Notes on a nanobody against a histidine triad nucleotide-binding protein

The target is a histidine triad nucleotide-binding protein from Chloroflexota, and the sequence shown may be one domain of it. The family takes its name from a conserved histidine motif. The binder is a nanobody of 118 residues. Both chains are numbered sequentially from their first residue, so the antibody numbers follow no special scheme.

Target sequence: MTKTSCILCEVAHGRAPGKIHYEDNDIAVFDNVLDWAPIMILFVPKEHISQKQLWQNKDLFHKISTLAVDIGNDICPDGFRLLSNFGSDGLQTQDHAHLHLLGGKRLGFYLNF

Starting design: QVQLQESGGGLVQAGGSLRLSCAASAALSRFYYVGWYRQAPGKERAAAAAAYGDGDTWAADSVKGRFTISRDNAKNTVYLQMNSLKPEDTAVYYCAAVETLDNGLHYWGQGTQVTVSS

Backbone model:
């Protein structure tokens, strides 16, 4: 299921700009940009599902997480960080599930209260 | 707050060309991409073309080979060269600037009308 008002759906299905690293029937992997890491990559299921649905889907989450480690080891051989944001206190801004890969430099501390 | 100002729209015959400009009130390097979306009568707004911060470009299949996007960082301006225009390219063209994909920080211009007569 796709949703035209969801930017991650649009990118995953090639209807909006995104630099694709990997794509298959289930998953799209594409760049994101934040000013705190040189490498920012999103691992996105093509189906519009919630973070909870992805993390509780045994086969799909295993596939996404395995792919994220493989790509991370290839492009960030000195290390990388994987994360997902859940809910408002977790700073989730998109309902469509996605896993972040951050790397390309020595990363800082997690929190900055 | 980022401001985007489009210009260059107008009426043109099929097969003709137009060049759109989008001037941003912030440095283009701030954005993942700056580009154009378009909304034809009775249709949803759809991405047409974009320039990434690193100089790479993206174009929808419907405009590949006909639309060329470029940027002038010194003027904070992105250009869309539209060639071989067709009546189905008739739409309001909106400049859009996107900082990140996952947090929804998008900025939109007011739109400029492009009309392609047959």
């Amino acid at each position: 299921m796709t949703k035209t008002s969801c930017i991650l759906c649009e990118v995953a299905h090639g209807r909006a700009p995104g630099k694709i690293h990997y794509e298959d029937n289930d998953i799209a992997v594409f760049d994101n940009v934040l000013d705190w890491a040189p490498i920012m990559i999103l691992f996105v299921p093509k189906e519009h599902i919630s973070q909870k649905q992805l993390w509780q889907n045994k086969d799909l989450f295993h596939k996404i997480s395995t792919l994220a480690v493989d790509i991370g080891n290839d492009i960030c051989p000195d290390g990388f960080r994987l994360l997902s944001n859940f809910g408002s206190d977790g700073l989730q801004t998109q309902d469509h599930a996605h896993l972040h890969l951050l790397g390309g430099k020595r990363l800082g501390f997690y929190l900055n209260f | 707050q980022v401001q985007l100002q489009e210009s260059g729209g107008g009426l043109v015959q099929a097969g003709g060309s137009l060049r759109l400009s989008c001037a941003a009130s912030a440095a283009l390097s701030r954005f993942y991409y700056v580009g154009w979306y378009r909304q034809a009568p009775g249709k949803e707004r759809a991405a047409a073309a974009a320039a990434y911060g690193d100089g790479d470009t993206w174009a929808a299949d419907s405009v590949k080979g006909r639309f060329t996007i470029s940027r002038d960082n010194a003027k904070n301006t992105v250009y869309l060269q539209m060639n071989s225009l067709k009546p189905e390219d008739t739409a309001v063209y909106y400049c859009a600037a996107v900082e990140t994909l996952d947090n929804g920080l998008h900025y939109w211009g007011q739109g400029t009308q492009v009309t392609v007569s047959s």

All structures and outcomes here are computed: each effect is read from a modelled interface, and none has been confirmed by experiment.

In the starting design, the first two binding loops of the nanobody sit over the target loop from Arg15 to Lys19. From CDR1, Tyr33 rests on target Pro17, while Tyr32 lies against target Asp31 and Val33 and hydrogen-bonds to the backbone of target Lys19. From CDR2, Ala50, Tyr52 and Trp58 gather around Pro17, and Asp54 and Asp56 both form salt bridges with Lys19. CDR3 reaches a different patch. There, Thr100 meets target Leu34, Leu101 sits against Val11 and Phe30, and Asp102 hydrogen-bonds to Asn32. Two framework residues, Glu44 and Ala47, add contacts to target Thr4 and Ala16. This design is the first template.

Design 1. Two replacements are made together in the starting template: Tyr33 to Lys in CDR1 and Tyr52 to Trp in CDR2. Tyr33 rests on target Pro17. Tyr52 covers Pro17, Gly18 and Lys19 and hydrogen-bonds to the backbone of Gly18. The pair brings a large predicted loss, and the template stays. The model no longer settles on a placement for either new side chain, so there are no new contacts to read. One likely factor is charge, since Lys33 brings a positive group towards a target loop that already carries Arg15 and Lys19. The two replacements cannot be separated here.

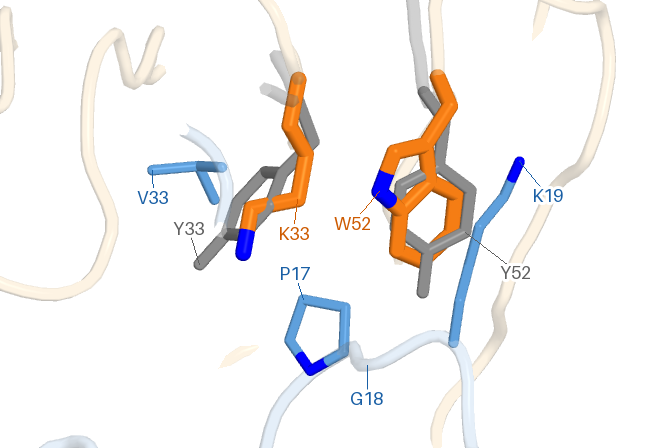
Tyr33 to Lys and Tyr52 to Trp, with the old side chains in gray, the new ones in orange and target residues Pro17, Gly18, Lys19 and Val33 in blue. Dashes in these pictures mark polar contacts in a single prediction; the text goes by what most predictions agree on, which may be fewer bonds.

Design 2. Asp56, in CDR2 of the starting template, is changed to Phe. The aspartate lies against target Lys19 and forms a salt bridge with it. This replacement is predicted to weaken binding, and the template is kept. Phe56 still lies against Lys19, but the salt bridge is gone and the whole pose shifts. Ala47 gains contacts with target Arg15 and Pro17, while Tyr32 loses its hydrogen bond to Lys19, Trp58 leaves Arg15 and Thr100 leaves Leu34. The likely reason is that the ring's contact does not repay the lost charge pairing and the disturbance around it.

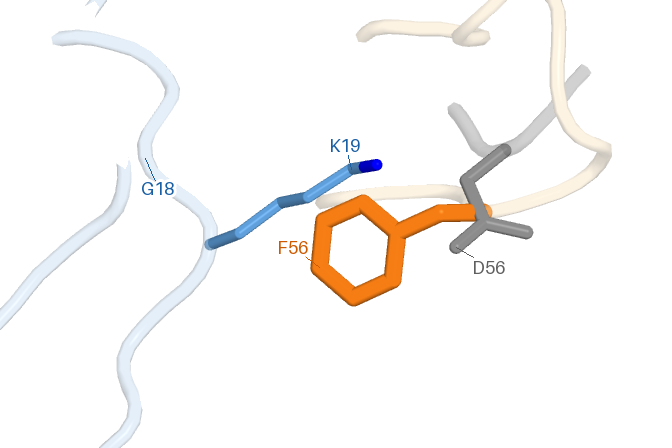
Asp56 to Phe, shown with target residues Gly18 and Lys19.

Design 3. Tyr52 of the starting template becomes Arg. As before, the tyrosine spans target Pro17, Gly18 and Lys19 and holds the backbone of Gly18 through a hydrogen bond. Binding is predicted to diminish greatly, and the template does not change. No reliable position emerges for Arg52. A probable cause is repulsion, because the new positive charge points into a neighbourhood that includes target Lys19.

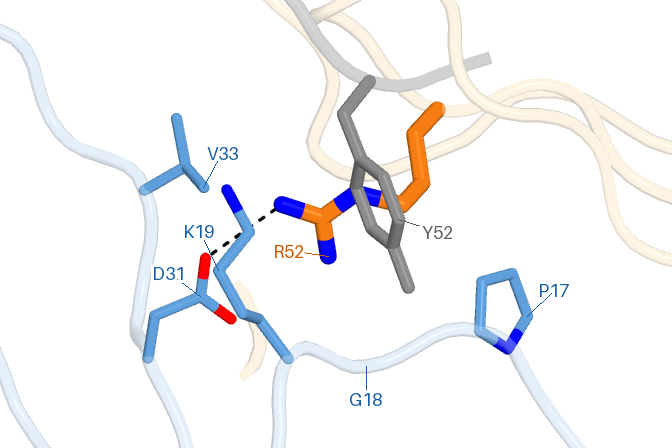
Tyr52 to Arg, shown with target residues Pro17, Gly18, Lys19, Asp31 and Val33.

Design 4. Position 56 is revisited in the starting template, this time with Asp to Ile. The residue being removed contributes both contact and a salt bridge to target Lys19. A large predicted loss follows, and the template remains the same. The model gives no trustworthy placement for Ile56. The simplest inference is that an uncharged, greasy side chain offers little to the charged end of a lysine.

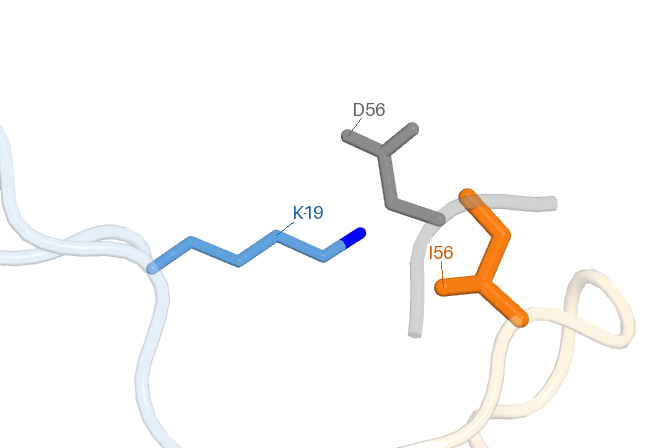
Asp56 to Ile, shown with target residue Lys19.

Design 5. Asp56 is next replaced by Tyr, again in the starting template, so the same contact and salt bridge to target Lys19 are at stake. The replacement is predicted to diminish binding, though not drastically, and it is not carried forward. Tyr56 does lie against Lys19. Around it, Ala47 gains contacts with Arg15 and Pro17, but Tyr32 loses its hydrogen bond to Lys19, Trp58 loses Arg15 and Leu101 loses Val11. As with Phe56 on this template, an aromatic ring keeps the contact but not the charge pairing, which may be why it falls short.

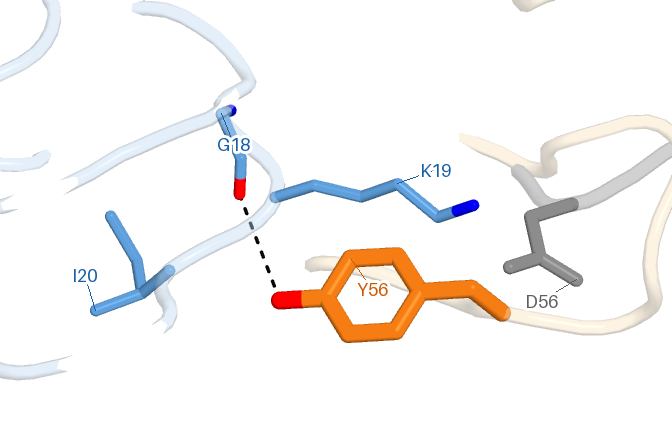
Asp56 to Tyr, shown with target residues Gly18, Lys19 and Ile20.

Design 6. In CDR3 of the starting template, Gly104 is changed to Ser. The glycine has only a marginal contact with target Gln94. Predicted binding is essentially unchanged, and the template stays as it is. Ser104 does form a hydrogen bond to Gln94. One more polar contact of this kind, perhaps at the edge of the interface, seems to add little.

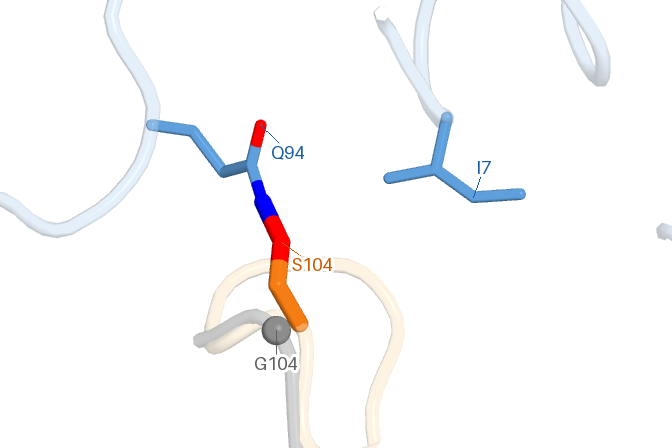
Gly104 to Ser, shown with target residues Ile7 and Gln94.

Design 7. Tyr52 to Trp is now tried alone in the starting template. The tyrosine covers target Pro17, Gly18 and Lys19 and hydrogen-bonds to the backbone of Gly18. A predicted loss results, and the template holds. Trp52 covers the same three residues but makes no hydrogen bond to Gly18, which probably accounts for part of the loss. Elsewhere, Ala47 gains Pro17 and Leu101 gains Val33, while Tyr32 loses its bond to Lys19, Thr100 loses Leu34 and Leu101 loses Val11. Because Trp52 alone keeps a readable pose and costs less than the pair in design 1, Lys33 probably contributes to the failure there.

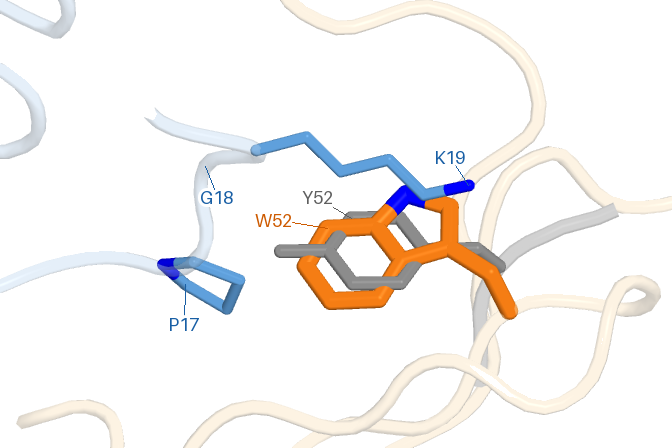
Tyr52 to Trp, shown with target residues Pro17, Gly18 and Lys19.

Design 8. Tyr32, in CDR1 of the starting template, is replaced by Leu. The tyrosine touches target Asp31 and Val33 and hydrogen-bonds to the backbone of Lys19. Leu32 is predicted to weaken binding, and the template is retained. The new side chain keeps only the contact with Val33. Leucine has no polar group with which to replace the hydrogen bond, a plausible reason for the drop.

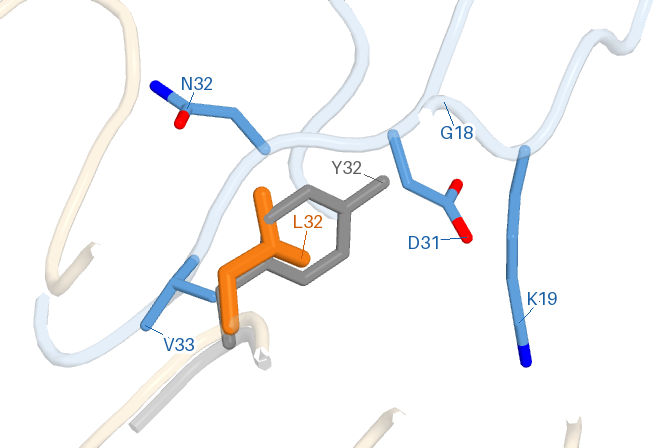
Tyr32 to Leu, shown with target residues Gly18, Lys19, Asp31, Asn32 and Val33.

Design 9. Two neighbours in CDR1 of the starting template change together: Tyr32 to Met and Tyr33 to Trp. Tyr32 supplies contacts to target Asp31 and Val33 and the hydrogen bond to Lys19, and Tyr33 rests on Pro17. Together they are predicted to strengthen binding, and both are carried forward. Met32 now lies against Asn32 and Val33, and Trp33 stays on Pro17. Leu101 gains Asn32 but gives up Val11, and Asp102 no longer lies against His100. A larger aromatic surface on Pro17 may help, but the pair gives no way to divide the credit. The template now holds Met32 and Trp33.

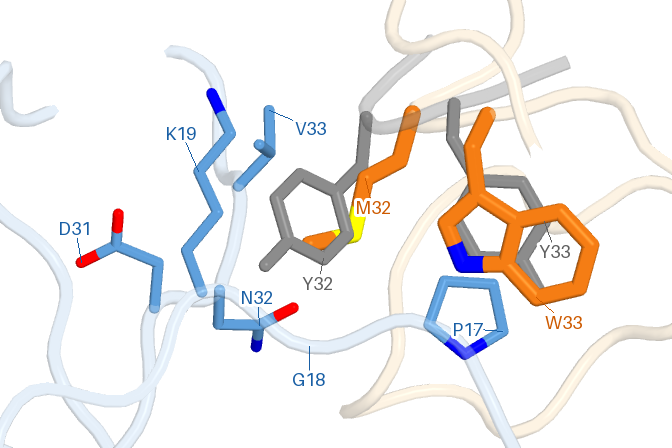
Tyr32 to Met and Tyr33 to Trp, shown with target residues Pro17, Gly18, Lys19, Asp31, Asn32 and Val33.

Design 10. In the new template, CDR2 residue Asp54 is changed to Asn. The aspartate forms a salt bridge with target Lys19. Predicted binding falls sharply, and the template is unchanged. Asn54 has only a faint contact with Lys19. Asparagine is close to aspartate in size but carries no charge, so the lost charge pairing is the likely reason.

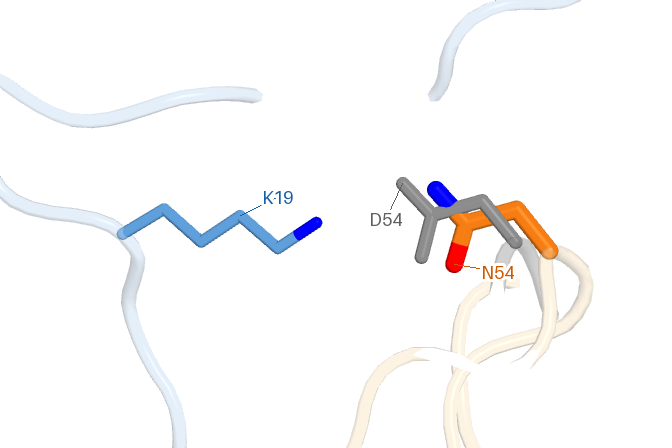
Asp54 to Asn, shown with target residue Lys19.

Design 11. Two adjacent CDR3 residues of the template change at once: Leu101 to Gln and Asp102 to Leu. Leu101 sits against target Phe30 and Asn32, and its backbone hydrogen-bonds to Asn32. Asp102 hydrogen-bonds to His100, and its backbone bonds to Thr93. The outcome is a large predicted loss, so the template stands. Gln101 only grazes Val33 and Leu34, Leu102 finds no stable partner on the target, and Tyr52 loses Pro17. The exchange puts a polar side chain where a greasy one was and a greasy one where an acid was, which may explain the collapse, but the two effects cannot be told apart.

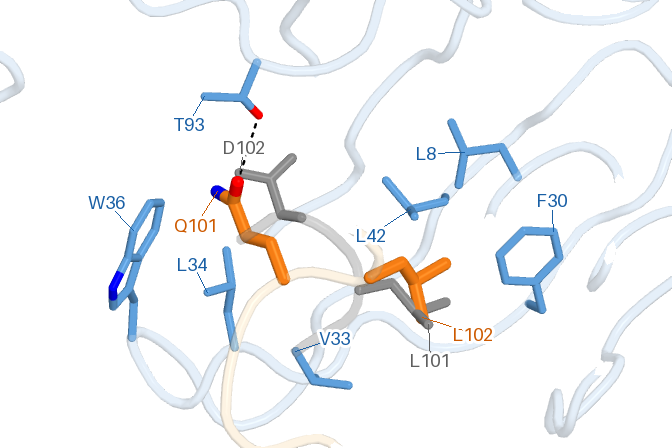
Leu101 to Gln and Asp102 to Leu, with the old binder laid onto the new pose and target residues Leu8, Phe30, Val33, Leu34, Trp36, Leu42 and Thr93 drawn.

Design 12. Ala50, in CDR2 of the template, becomes Leu. The alanine makes a small contact with target Pro17. This replacement is predicted to diminish binding severely, and it is dropped. The model finds no dependable position for Leu50. Size is the probable problem, since leucine is much bulkier than alanine and this spot lies close to the target.

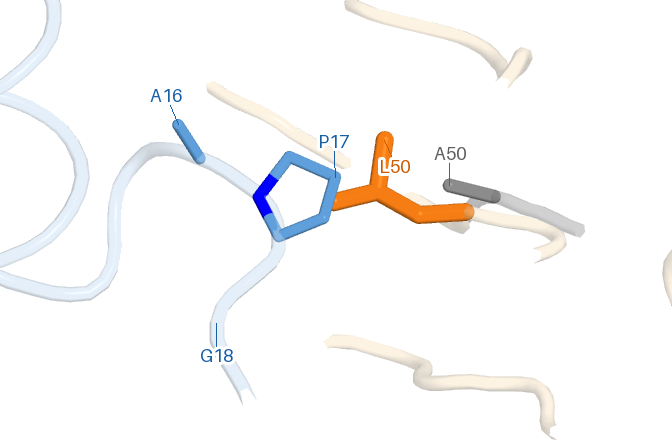
Ala50 to Leu, with the variant laid onto the earlier design's pose and target residues Ala16, Pro17 and Gly18 drawn.

Design 13. The template receives two replacements in different loops: Tyr52 to Gln in CDR2 and Asp102 to His in CDR3. Tyr52 touches target Pro17 and Lys19 and hydrogen-bonds to the backbone of Gly18. Asp102 hydrogen-bonds to His100, and its backbone bonds to Thr93. Binding is predicted to suffer a large loss, and the template persists. Neither new side chain has a position that can be trusted. Gln52 lacks the aromatic ring that covers Pro17, and this may contribute, but the share owed to His102 is unknown.

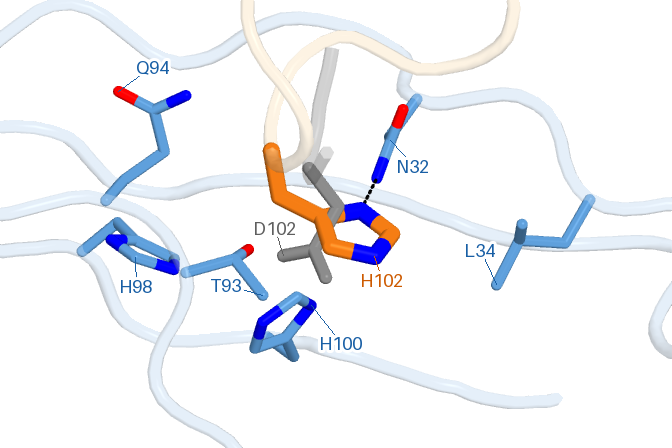
Asp102 to His, shown with target residues Asn32, Leu34, Thr93, Gln94, His98 and His100.

Design 14. Trp33 of the template is changed to Met, with nothing else altered. The tryptophan rests on target Pro17. A steep predicted loss follows, and Trp33 stays. Met33 has no well-defined place in the model. Methionine is greasy but has no ring, so the likely inference is that Pro17 needs a flat aromatic partner here.

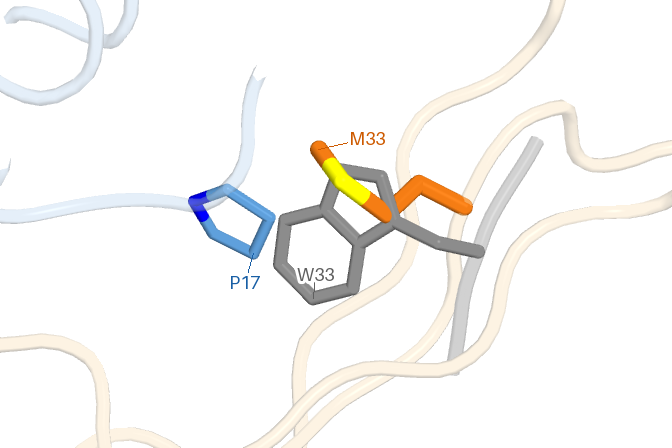
Trp33 to Met, shown with target residue Pro17.

Design 15. In CDR3 of the template, Thr100 is replaced by Trp. The threonine hydrogen-bonds to target Asn32 and to the backbone of Val33, and it lies against Leu34. Predicted binding drops heavily, and the template is not altered. Trp100 keeps Leu34 but loses both hydrogen bonds. Nearby, Leu101 gains Val11 and Asp102 gains Leu42 and His98, while Met32 and Leu101 both lose Asn32. The much larger side chain probably pushes the loop out of its earlier arrangement.

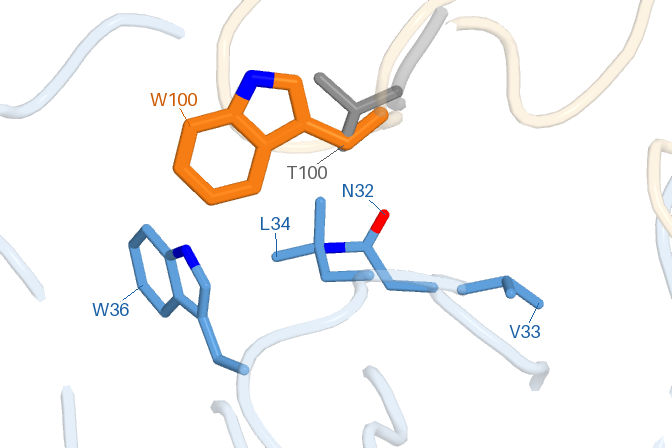
Thr100 to Trp, shown with target residues Asn32, Val33, Leu34 and Trp36.

Design 16. The template takes two replacements, Trp33 to Val and Asp102 to Leu. Trp33 covers target Pro17. Asp102 holds His100 by a hydrogen bond, and its backbone bonds to Thr93. The pair is predicted to weaken binding strongly, and neither change is kept. No firm placement appears for either side chain. Val33, like Met33, lacks an aromatic ring, which is a likely part of the cause, while the effect of Leu102 remains unresolved.

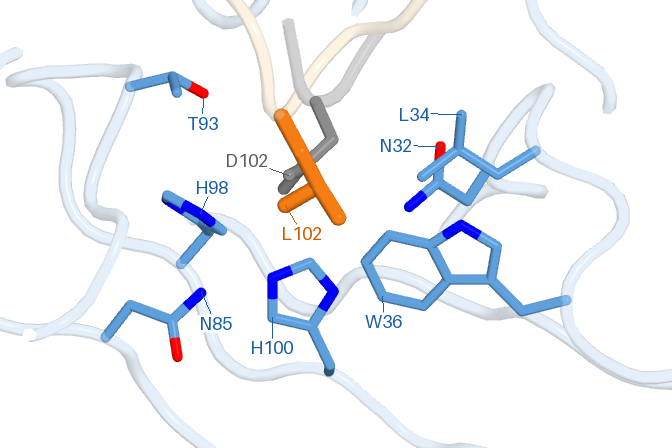
Asp102 to Leu, shown with target residues Asn32, Leu34, Trp36, Asn85, Thr93, His98 and His100.

Design 17. Asp56 to Phe is tried once more, now in the template with Met32 and Trp33. The aspartate again touches target Lys19 and forms a salt bridge with it. This time the replacement is predicted to boost binding, and Phe56 joins the template. It lies against Lys19 without the salt bridge, Met32 gains Asp31, and Glu44 loses Thr4. The opposite result in design 2 shows that the surroundings matter. There Tyr32 loses a hydrogen bond to Lys19, whereas here Met32 has no such bond to lose, and this may be part of the difference. The template now holds Met32, Trp33 and Phe56.

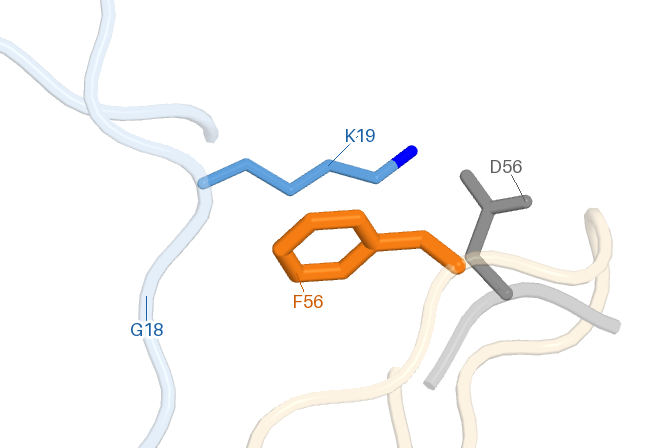
Asp56 to Phe in the later template, shown with target residues Gly18 and Lys19.

Design 18. Two replacements enter the template together: Met32 to Arg in CDR1 and Gly104 to Pro in CDR3. Met32 touches target Asp31, Asn32 and Val33, and Gly104 has slight contact with Ile7 and Gln94. A large predicted loss is the result, and the template stays. Arg32 forms a salt bridge with Asp31, hydrogen-bonds to the backbone of Asn32 and lies against Val33, yet its charge also sits close to the like charge of Lys19. Pro104 meets Val33 and Leu34. Tyr37 and Ala47 gain Pro17 and Val98 gains Val33, but Thr100 loses both its hydrogen bonds and its contact with Leu34. The loss of Thr100's contacts is the likeliest cost, though which replacement brings it about is unclear.

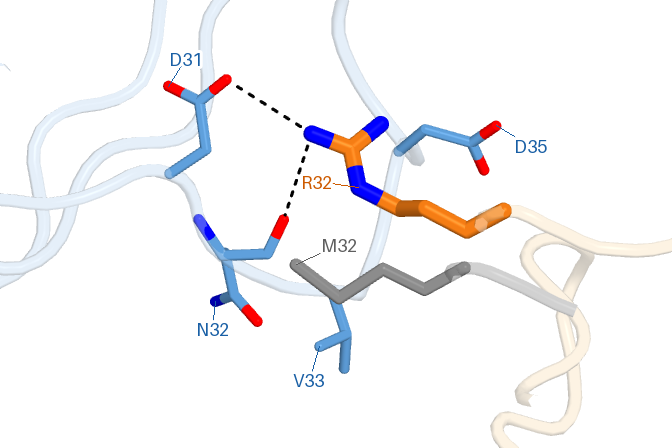
Met32 to Arg, shown with target residues Asp31, Asn32, Val33 and Asp35.

Design 19. Val98, at the start of CDR3 in the template, is changed to Leu. The valine has no steady contact with the target. Leu98 is predicted to strengthen binding, and it is carried forward. It makes no steady target contact either, and the one recorded gain is that Leu101 now reaches Ile7. The contacts explain little of this result. The slightly larger side chain may support the loop from within the binder, but that is only an inference.

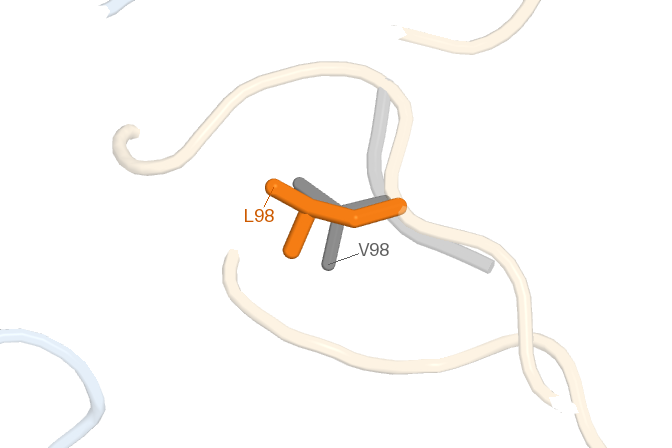
Val98 to Leu, with no target residue close enough to be drawn.

The last template is the best design overall. It carries Tyr32 to Met, Tyr33 to Trp, Asp56 to Phe and Val98 to Leu, and its predicted gain over the starting design is large.

Final design: QVQLQESGGGLVQAGGSLRLSCAASAALSRFMWVGWYRQAPGKERAAAAAAYGDGFTWAADSVKGRFTISRDNAKNTVYLQMNSLKPEDTAVYYCAALETLDNGLHYWGQGTQVTVSS

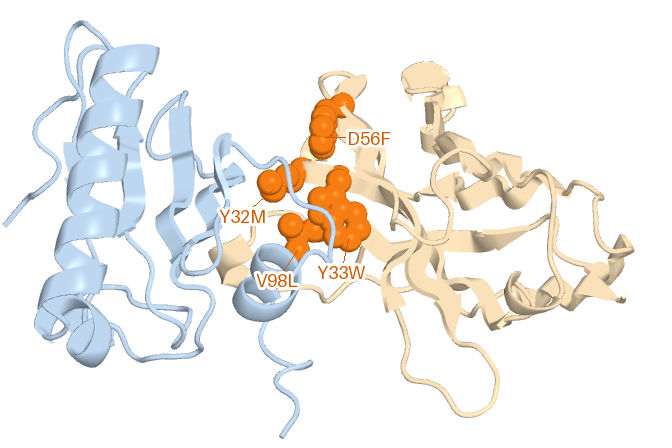
The whole final complex, with the target in pale blue, the binder in pale orange and the side chains that differ from the start as orange spheres.

What this target wants from a binder, as far as the predictions show, is a close fit around the loop at Pro17 and Lys19 together with a well-ordered CDR3 on the neighbouring strands. At binder position 33 they favor an aromatic side chain on target Pro17. Tyr and Trp both serve, Met alone fails, and Lys and Val fail in pairs. Position 50 favors a small residue, since Leu is too much there. Position 52 favors Tyr, which combines a ring with a hydrogen bond to the backbone of Gly18. Trp is weaker, Arg fails, and Gln fails alongside a second change. Trp58, never varied, spans Arg15 to Gly18 in the final model and is sensibly left alone.

Target Lys19 calls for an acid at position 54, where even neutral Asn costs a great deal. Position 56 depends on its surroundings: Asp is better than Phe, Tyr or Ile beside the original CDR1, but Phe is better than Asp once Met32 and Trp33 are present. At position 32, Leu is poorer than Tyr, Met is accepted together with Trp33, and Arg fails together with Pro104.

In CDR3, Thr100 is best kept for its hydrogen bonds to Asn32 and the backbone of Val33, and bulky Trp is best avoided. Leu101 fills a greasy patch formed by Ile7, Leu8, Phe30 and Leu42, and Asp102 bonds to Asn32, with its backbone holding Thr93 and Gln94. Changes at these two positions fail every time, but only in pairs, so the need for each residue is likely rather than isolated. Position 104 tolerates Ser without benefit, and position 98 favors Leu over Val for reasons the contacts leave open. Overall, the predictions favor aromatic cover on Pro17, negative charge at position 54 for Lys19, and caution with added positive charge or bulk near this loop.